# Side-chain swaps in a minibinder for a bacterial 5'(3')-deoxyribonucleotidase

The starting design is a 77-residue minibinder that lays its second strand and second helix against a bacterial 5'(3')-deoxyribonucleotidase. All structures and outcomes here are computed predictions, and none has been tested at the bench.

Target sequence: MLRLTLDMDDVMANTHEKLVNIILNDFSTSLTEKELYSRALKDLLHPKQLTKLHKIINSPGFFANVEVKKDAIETVHTLSKYYEIFVATACMEFPNSFRDKFDWLHKHFSFIPWTNIVFCGYKNILYSDYLIDDHPRNLAGFKGEGILFTAPHNLSETGYRRVSDWSEVAELFLPIV

Starting design: HSGPLTAAERRAARALAALEALAAPARRENPDEVIVVFDLDAGVIQVIGIGTPEGKRLFLELIDNISEIFNERRRAQ

Predicted structure:
């Protein structure tokens, strides 16, 4: 069975959506929702705002109520019948997220064994046939086939096969029926 | 990795040693299917082949202490 590894944030989880809501509701900004989806937040926010946001992301419990991406649970469950599913997620910038991400995955994707969750900084160490990730830098060193999941910070990237939602992932990896 | 261990590093080391002891019988029978990987500098934690409740408890203890270690390292830098 081929191995398919998934990133969590902005592939399985609507992490960007939670950040946008925090920025619109709790920050003093003239940025619109449309602008917050147009490119990387690091290119939109003032450095002091980025520092504030990073402290919020590293708050215990931040990831506990992040919404699941549309159709992700059902599609990943179906994929698990054909592929060995792993989840690889980075936590080193936000050390308080390790436990919250573990619990989130167990809550929403209980059919993925906890032994298939990998916390790592460098995804080029992964032994997997496929990797779906929203960050081009994670795909660049990957030895298998990297697939770029569309996100605001990667809209201009052209170097990888791209999927924009879980229906496109299903079309790519599941038999046509 | 030089210098004395912090309390969180000692707790992480004990949890890791317990995971490795739990894995040892299964690893002897299935050496390629039982993996415990821990690298503090890369933030890598992976446990395969010991999907027991005790294995899960020790894994969770390990990630909790690693969270503290990384927070300590960020404050020191």
């Amino acid at each position: 069975m081929l191995r398919l590894t998934l990133d969590m944030d902005d592939v399985m989880a609507n992490t960007h959506e939670k950040l946008v809501n925090i920025i619109l509701n709790d920050f003093s900004t003239s940025l619109t929702e449309k602008e917050l989806y147009s490119r990387a937040l690091k290119d939109l926010l003032h450095p002091k705002q980025l520092t504030k946001l990073h402290k919020i992301i590293n708050s215990p419990g931040f990831f506990a109520n992040v919404e699941v991406k549309k159709d992700a649970i059902e599609t990943v469950h179906t994929l698990s019948k054909y592929y060995e599913i792993f989840v690889a997620t980075a936590c080193m910038e936000f050390p308080n997220s390790f436990r919250d991400k573990f619990d989130w995955l167990h809550k929403h994707f209980s059919f993925i064994p906890w032994t298939n969750i990998v916390f790592c900084g460098y995804k080029n160490i992964l032994y997997s046939d496929y990797l779906i990730d929203d960050h081009p830098r994670n795909l660049a060193g990957f030895k298998g086939e990297g697939i770029l999941f569309t996100a605001p910070h990667n809209l201009s990237e052209t170097g990888y096969r791209r999927v924009s939602d879980w229906s496109e992932v299903a079309e790519l990896f599941l038999p046509i029926v | 990795h030089s210098g004395p261990l912090t309390a969180a590093e000692r707790r992480a080391a004990r949890a890791l040693a317990a995971l490795e002891a739990l894995a040892a019988p299964a690893r002897r029978e299935n050496p390629d299917e039982v993996i415990v990987v821990f690298d503090l500098d890369a933030g890598v934690i992976q446990v395969i082949g010991i999907g027991t409740p005790e294995g899960k408890r020790l894994f969770l203890e390990l990630i909790d202490n690693i969270s503290e270690i990384f927070n300590e390292r960020r404050r020191a830098q």

The binder's strand pairs with a target strand through a backbone hydrogen bond from Ile45 to target Phe119. Alongside it, binder Val44, Gln46, Val47 and Ile48 cover a largely nonpolar surface.

On the helix, binder Lys56, Phe59, Leu60, Ile63 and Ile66 meet an aromatic patch made of target Phe98, Phe102, Trp114 and Phe119. Binder Asp64 forms a salt bridge with target Arg99. Farther along, binder Ser67, Phe70, Asn71 and Arg74 gather around target Pro95.

Each mutant is compared with the baseline, meaning the best design up to that point.

## I48R

Q: What happens when Ile48, on the binder's pairing strand, becomes arginine?

A: I48R is predicted to improve binding and enters the baseline. Isoleucine rests against target Phe86. Arginine keeps that contact, reaches target Thr115, and adds a salt bridge to Glu84 and a hydrogen bond to Asn116. Its long stem can lie on a ring while its tip finds polar partners, and these gains apparently outweigh the nearby positive charge of target Arg3.

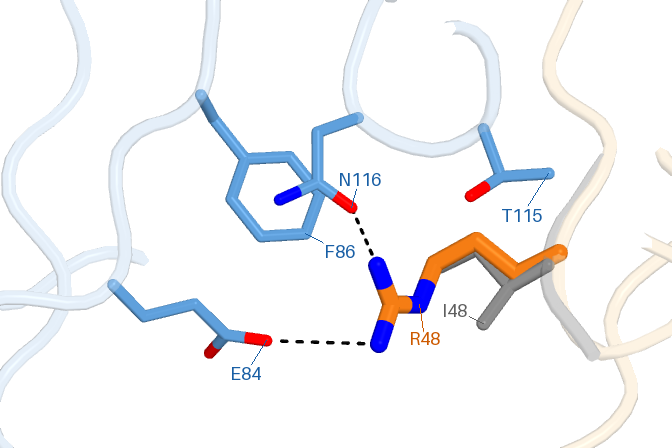
I48R, with the old side chain in gray, the new one in orange, and target Glu84, Phe86, Thr115 and Asn116 in blue. The close-ups each come from a single predicted structure, whose polar contacts are dashed; a bond that most other predictions lack is treated as absent in the text.

## S67L

Q: How does leucine fare in place of Ser67 on the binder's interface helix?

A: S67L is predicted to be severely damaging, so serine stays. The serine donates a hydrogen bond to the backbone of target Pro95. With leucine, the binder cannot be placed reliably, leaving no new contacts to interpret. A likely reason is that leucine lacks the hydroxyl and needs more room than this spot offers.

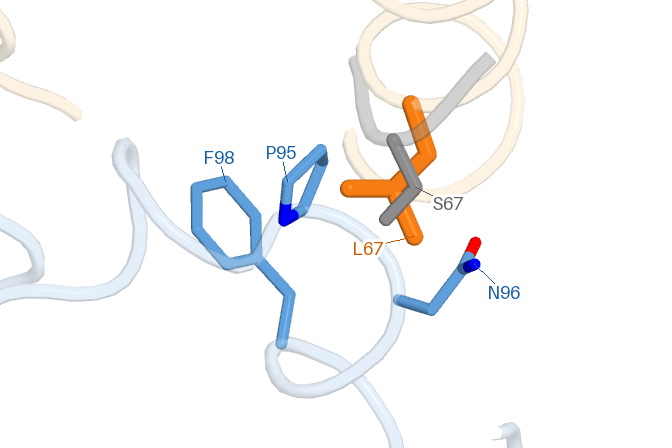
S67L beside target Pro95, Asn96 and Phe98.

## V47D

Q: What if Val47, on the binder's pairing strand, becomes aspartate?

A: V47D is expected to hurt and is dropped. Both residues lie against target Trp114, but aspartate brings a charge that is probably costly to shield from water. Next door, binder Arg48 loses its contact with target Thr115 and its hydrogen bond to Asn116, so the disturbance spreads along the strand.

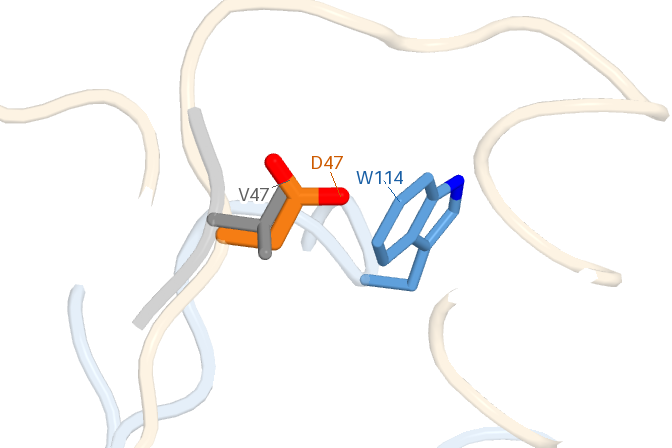
V47D next to target Trp114.

## V37R

Q: What does arginine do at Val37, on the binder's first strand?

A: V37R scores above the baseline and is carried forward with I48R. Valine has no lasting contact with the target, and arginine only grazes target Ile125. So faint a contact does not explain the gain.

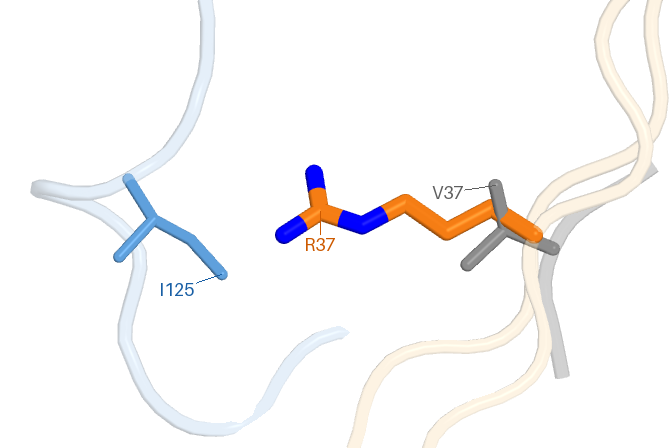
V37R with target Ile125.

## K56L

Q: Binder Lys56 sits on the helix beside aromatic target residues. What follows if it becomes leucine?

A: K56L is predicted to impair binding greatly and is set aside. Leucine touches target Phe102 and Trp114, just as lysine does. The losses appear elsewhere: binder Arg48 gives up its hydrogen bond to target Asn116, and binder Asn71 and Arg74 come away from target Pro95. This suggests that the branched, nonpolar side chain alters how the whole binder sits.

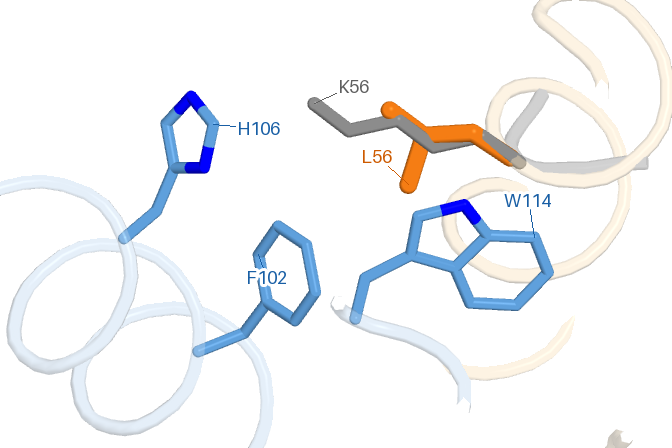
K56L among target Phe102, His106 and Trp114.

## I50L

Q: Does it matter whether binder loop residue 50 is isoleucine or leucine?

A: I50L is predicted to be tolerated, with no clear gain, and the baseline keeps isoleucine. The old side chain brushes target Trp114, and the new one brushes Trp114 and Thr115. Exchanging similar residues at the rim plausibly changes little.

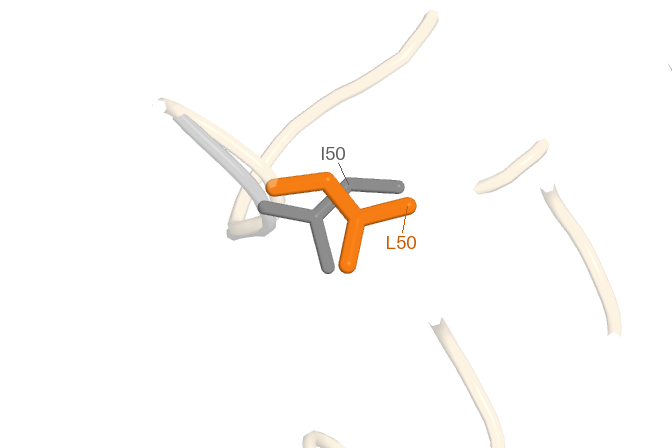
I50L, with no target residue near enough to be drawn.

## F59W

Q: What comes of enlarging Phe59, on the binder's helix, to tryptophan?

A: F59W scores below the baseline and is not kept. Either ring contacts target Phe102, Trp114 and Phe119. With tryptophan, however, the hydrogen bond from binder Arg48 to target Asn116 disappears, as does the contact between binder Ile63 and target Arg99. The larger ring finds no new partner and may push neighboring parts of the interface apart.

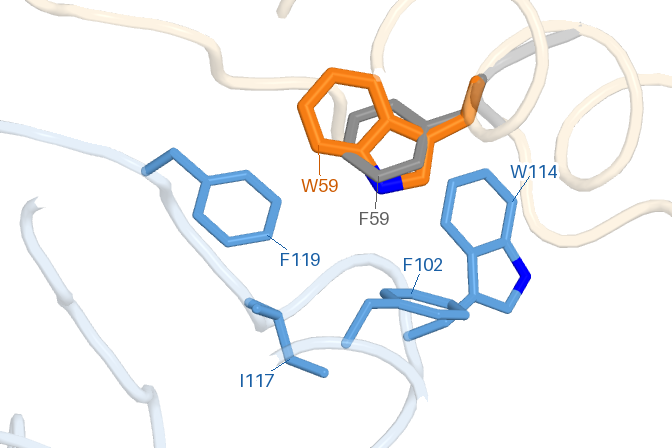
F59W among target Phe102, Trp114, Ile117 and Phe119.

## N30Q

Q: What is the effect of lengthening Asn30, in a binder loop, to glutamine?

A: N30Q scores about level with the baseline, which stays as it is. Neither amide makes a persistent contact with the target, so the extra methylene presumably has little to act on.

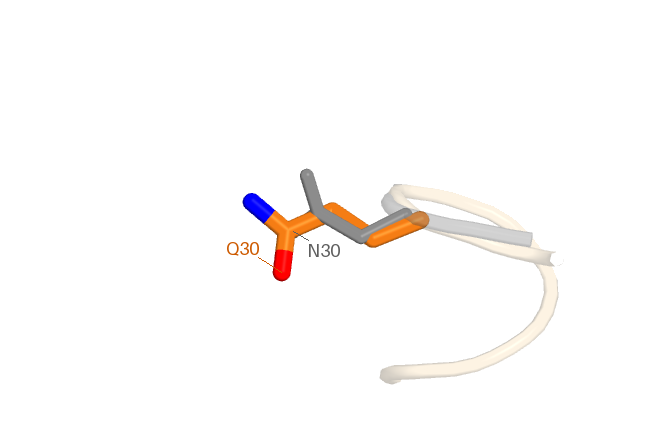
N30Q, with no target residue within drawing range.

## D64R

Q: Suppose the charge at Asp64, on the binder's helix, is reversed with arginine. What then?

A: D64R is expected to hurt badly and is discarded. Aspartate pairs with target Arg99, whereas the mutant yields no trustworthy arrangement of the complex. The natural inference is that an attraction has been replaced by repulsion between two arginines.

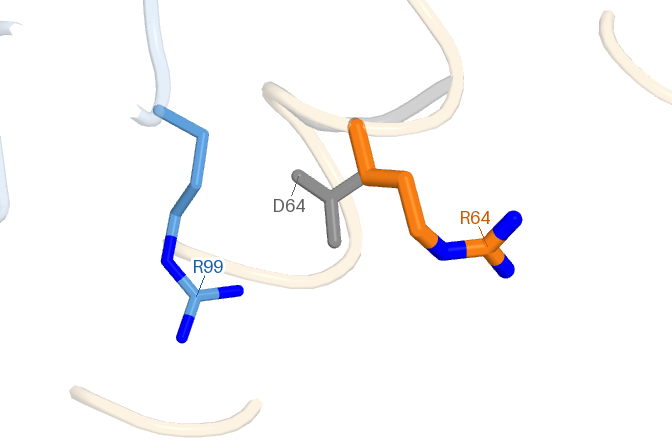
D64R with target Arg99.

## F70L

Q: How does the design respond when Phe70, late in the binder's helix, becomes leucine?

A: F70L is predicted to be advantageous, making the baseline I48R+V37R+F70L. Phenylalanine lies against target Met92 and Pro95. Leucine holds both and also reaches target Phe98, while binder Leu40 comes into contact with target Met92. The smaller side chain remains hydrophobic and may let the surfaces settle together better than a flat ring does.

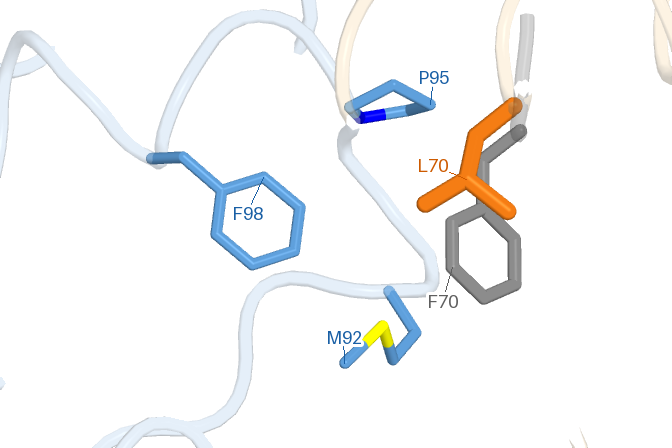
F70L beside target Met92, Pro95 and Phe98.

## F59V

Q: What about a smaller aliphatic residue, valine, at binder Phe59?

A: F59V is predicted to impair binding, and phenylalanine remains. Valine still touches target Trp114 but no longer reaches Phe102 or Phe119. Taken with F59W, this points to a site with a preferred size, which valine underfills and tryptophan probably crowds.

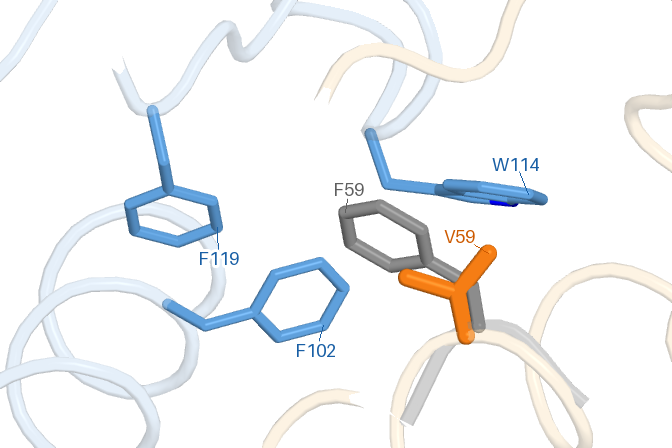
F59V with target Phe102, Trp114 and Phe119.

## D64W

Q: What does a large, neutral tryptophan do in place of binder Asp64?

A: D64W scores far below the baseline and is rejected. The salt bridge to target Arg99 is gone, and the ring finds no stable partner. Binder Ser67 gains a packing contact with target Pro95, but binder Leu40 and Ile63 part from target Met92 and Arg99, respectively. Since tryptophan brings no charge repulsion, losing the acid itself seems to be costly.

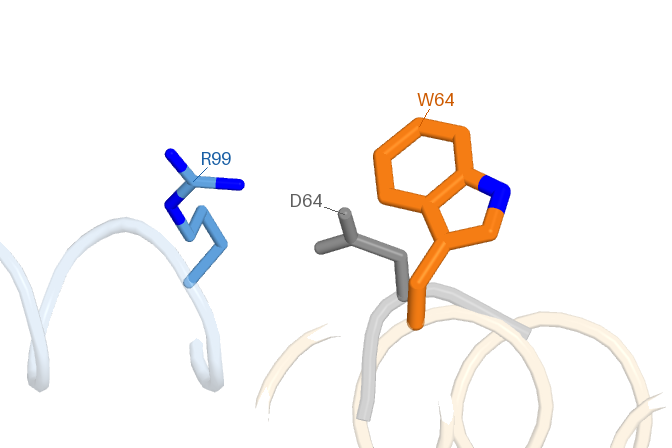
D64W alongside target Arg99.

## D64E

Q: And if binder Asp64 becomes glutamate, with the same charge on a longer arm?

A: D64E is expected to hurt on this baseline, so aspartate is retained. Glutamate preserves the salt bridge to target Arg99, but binder Ile63 loses its contact with that arginine. The penalty is milder than with arginine or tryptophan. Perhaps the charge suits the site while the extra length, in this setting, shifts Arg99.

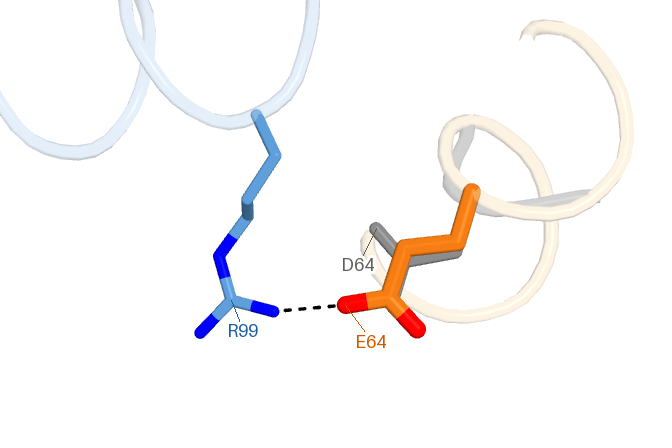
D64E with target Arg99.

## K56N

Q: How does a short, polar asparagine compare with lysine at binder position 56?

A: K56N is predicted to be tolerated, scoring much like the baseline, and lysine stays. Asparagine keeps the contact with target Trp114 and gives up Phe102. Neither that Phe102 contact nor the positive charge therefore looks essential. Leucine keeps both contacts on an earlier baseline yet fares far worse, so polarity or shape may matter more here.

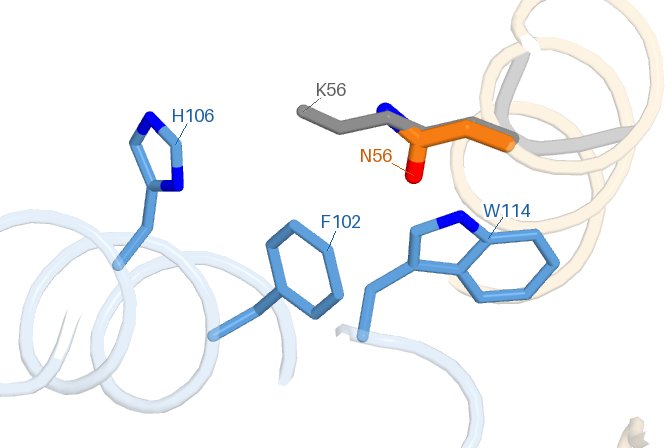
K56N near target Phe102, His106 and Trp114.

## I66A

Q: What results from trimming Ile66, on the binder's helix, to alanine?

A: I66A is expected to help, and the baseline becomes I48R+V37R+F70L+I66A. Alanine touches target Phe98, as isoleucine does. Elsewhere, binder Leu40 and Ile45 lose contact with target Met92, and Ile45 stops packing against target Phe119, although their backbone hydrogen bond survives. Relief of crowding is conceivable, but the contacts alone do not account for the improvement.

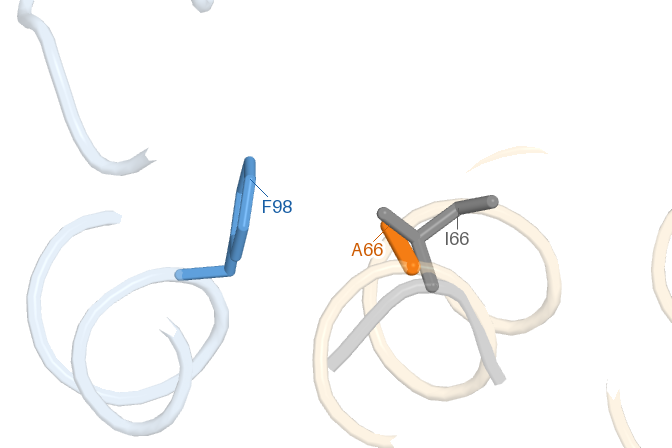
I66A next to target Phe98.

## A42E

Q: What happens when Ala42, in the binder loop before the pairing strand, becomes glutamate?

A: A42E is predicted to be about neutral and is not adopted. Alanine only skims target Tyr122, and glutamate has no consistent target contact. The new charge probably faces water.

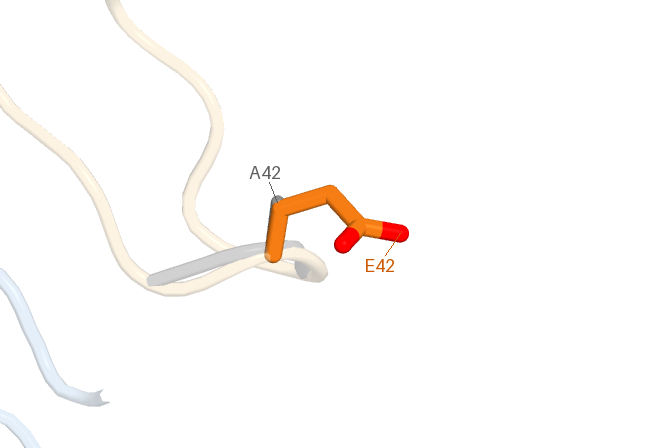
A42E, with no target residue close enough to show.

## R74K

Q: Near the end of the binder's helix, how does lysine compare with Arg74?

A: R74K scores roughly even with the baseline, which keeps arginine. Both residues form a hydrogen bond to the backbone of target Glu93 and lean on target Pro95. A long side chain with a positively charged donor at its tip appears to be enough.

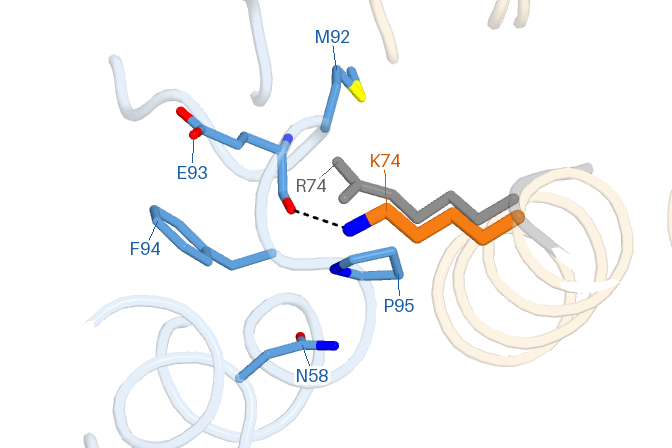
R74K with target Asn58, Met92, Glu93, Phe94 and Pro95.

## D64E with Ala66 in place

Q: What does glutamate at binder position 64 do now that the baseline carries I66A?

A: Here D64E is predicted to be tolerated, with no real advantage, so Asp64 stays. Both acids form the salt bridge to target Arg99, and this time binder Ile63 keeps its contact with that arginine. The two baselines differ only by I66A, which may give the helix room to accommodate the longer acid. A swap's outcome can thus depend on its surroundings.

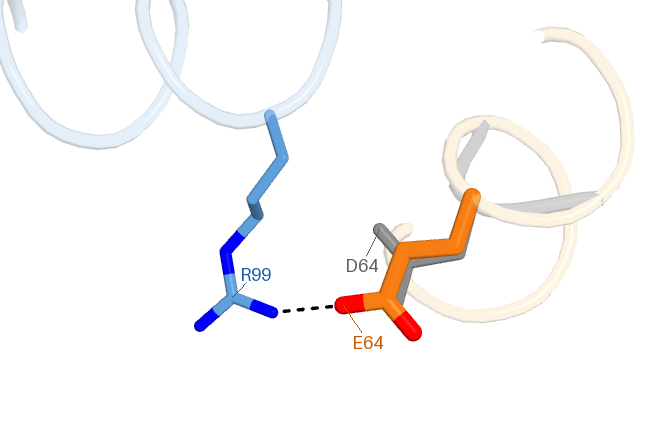
D64E beside target Arg99.

## The best design: I48R+V37R+F70L+I66A

The best design overall scores far above the start, and its interface is predicted with confidence.

Final sequence: HSGPLTAAERRAARALAALEALAAPARRENPDEVIVRFDLDAGVIQVRGIGTPEGKRLFLELIDNASEILNERRRAQ

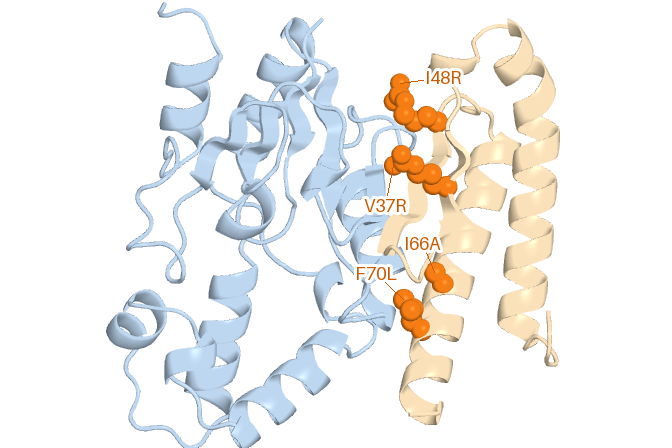
The whole final complex, with the target in pale blue, the binder in pale orange, and side chains that differ from the start as orange spheres.

## What this target wants from a binder

The predictions favor a strand that pairs with the target's own, through backbone hydrogen bonds from binder Gly43 and Ile45 to target Gly121 and Phe119. Nonpolar side chains line it, with binder Val44 on target Cys120 and Ile125, and binder Val47 on target Trp114. At binder position 48, arginine is preferred to isoleucine, probably because it covers target Phe86 while also reaching Glu84 and Asn116. Arginine is favored at binder position 37 too, for reasons the contacts leave open.

On the helix, the predictions favor hydrophobic residues matched to the available space. Binder Phe59, Leu60 and Ile63 cover the target's aromatic patch, though only position 59 is varied, and there phenylalanine outscores both a larger and a smaller residue. Smaller side chains are favored near target Phe98, with alanine at binder position 66 and leucine at 70.

The favored polar anchors are an acid at binder position 64 facing target Arg99, with aspartate the safer choice, and a small hydrogen bond donor, serine, at 67 against the backbone of target Pro95. Binder position 56 accepts lysine or asparagine, and 74 accepts arginine or lysine. The swaps at binder loop positions 30, 42 and 50 make little difference.

The predictions weigh most heavily against leucine at binder position 56 or 67 and against arginine or tryptophan at 64. They also disfavor aspartate at 47 and either tryptophan or valine at 59.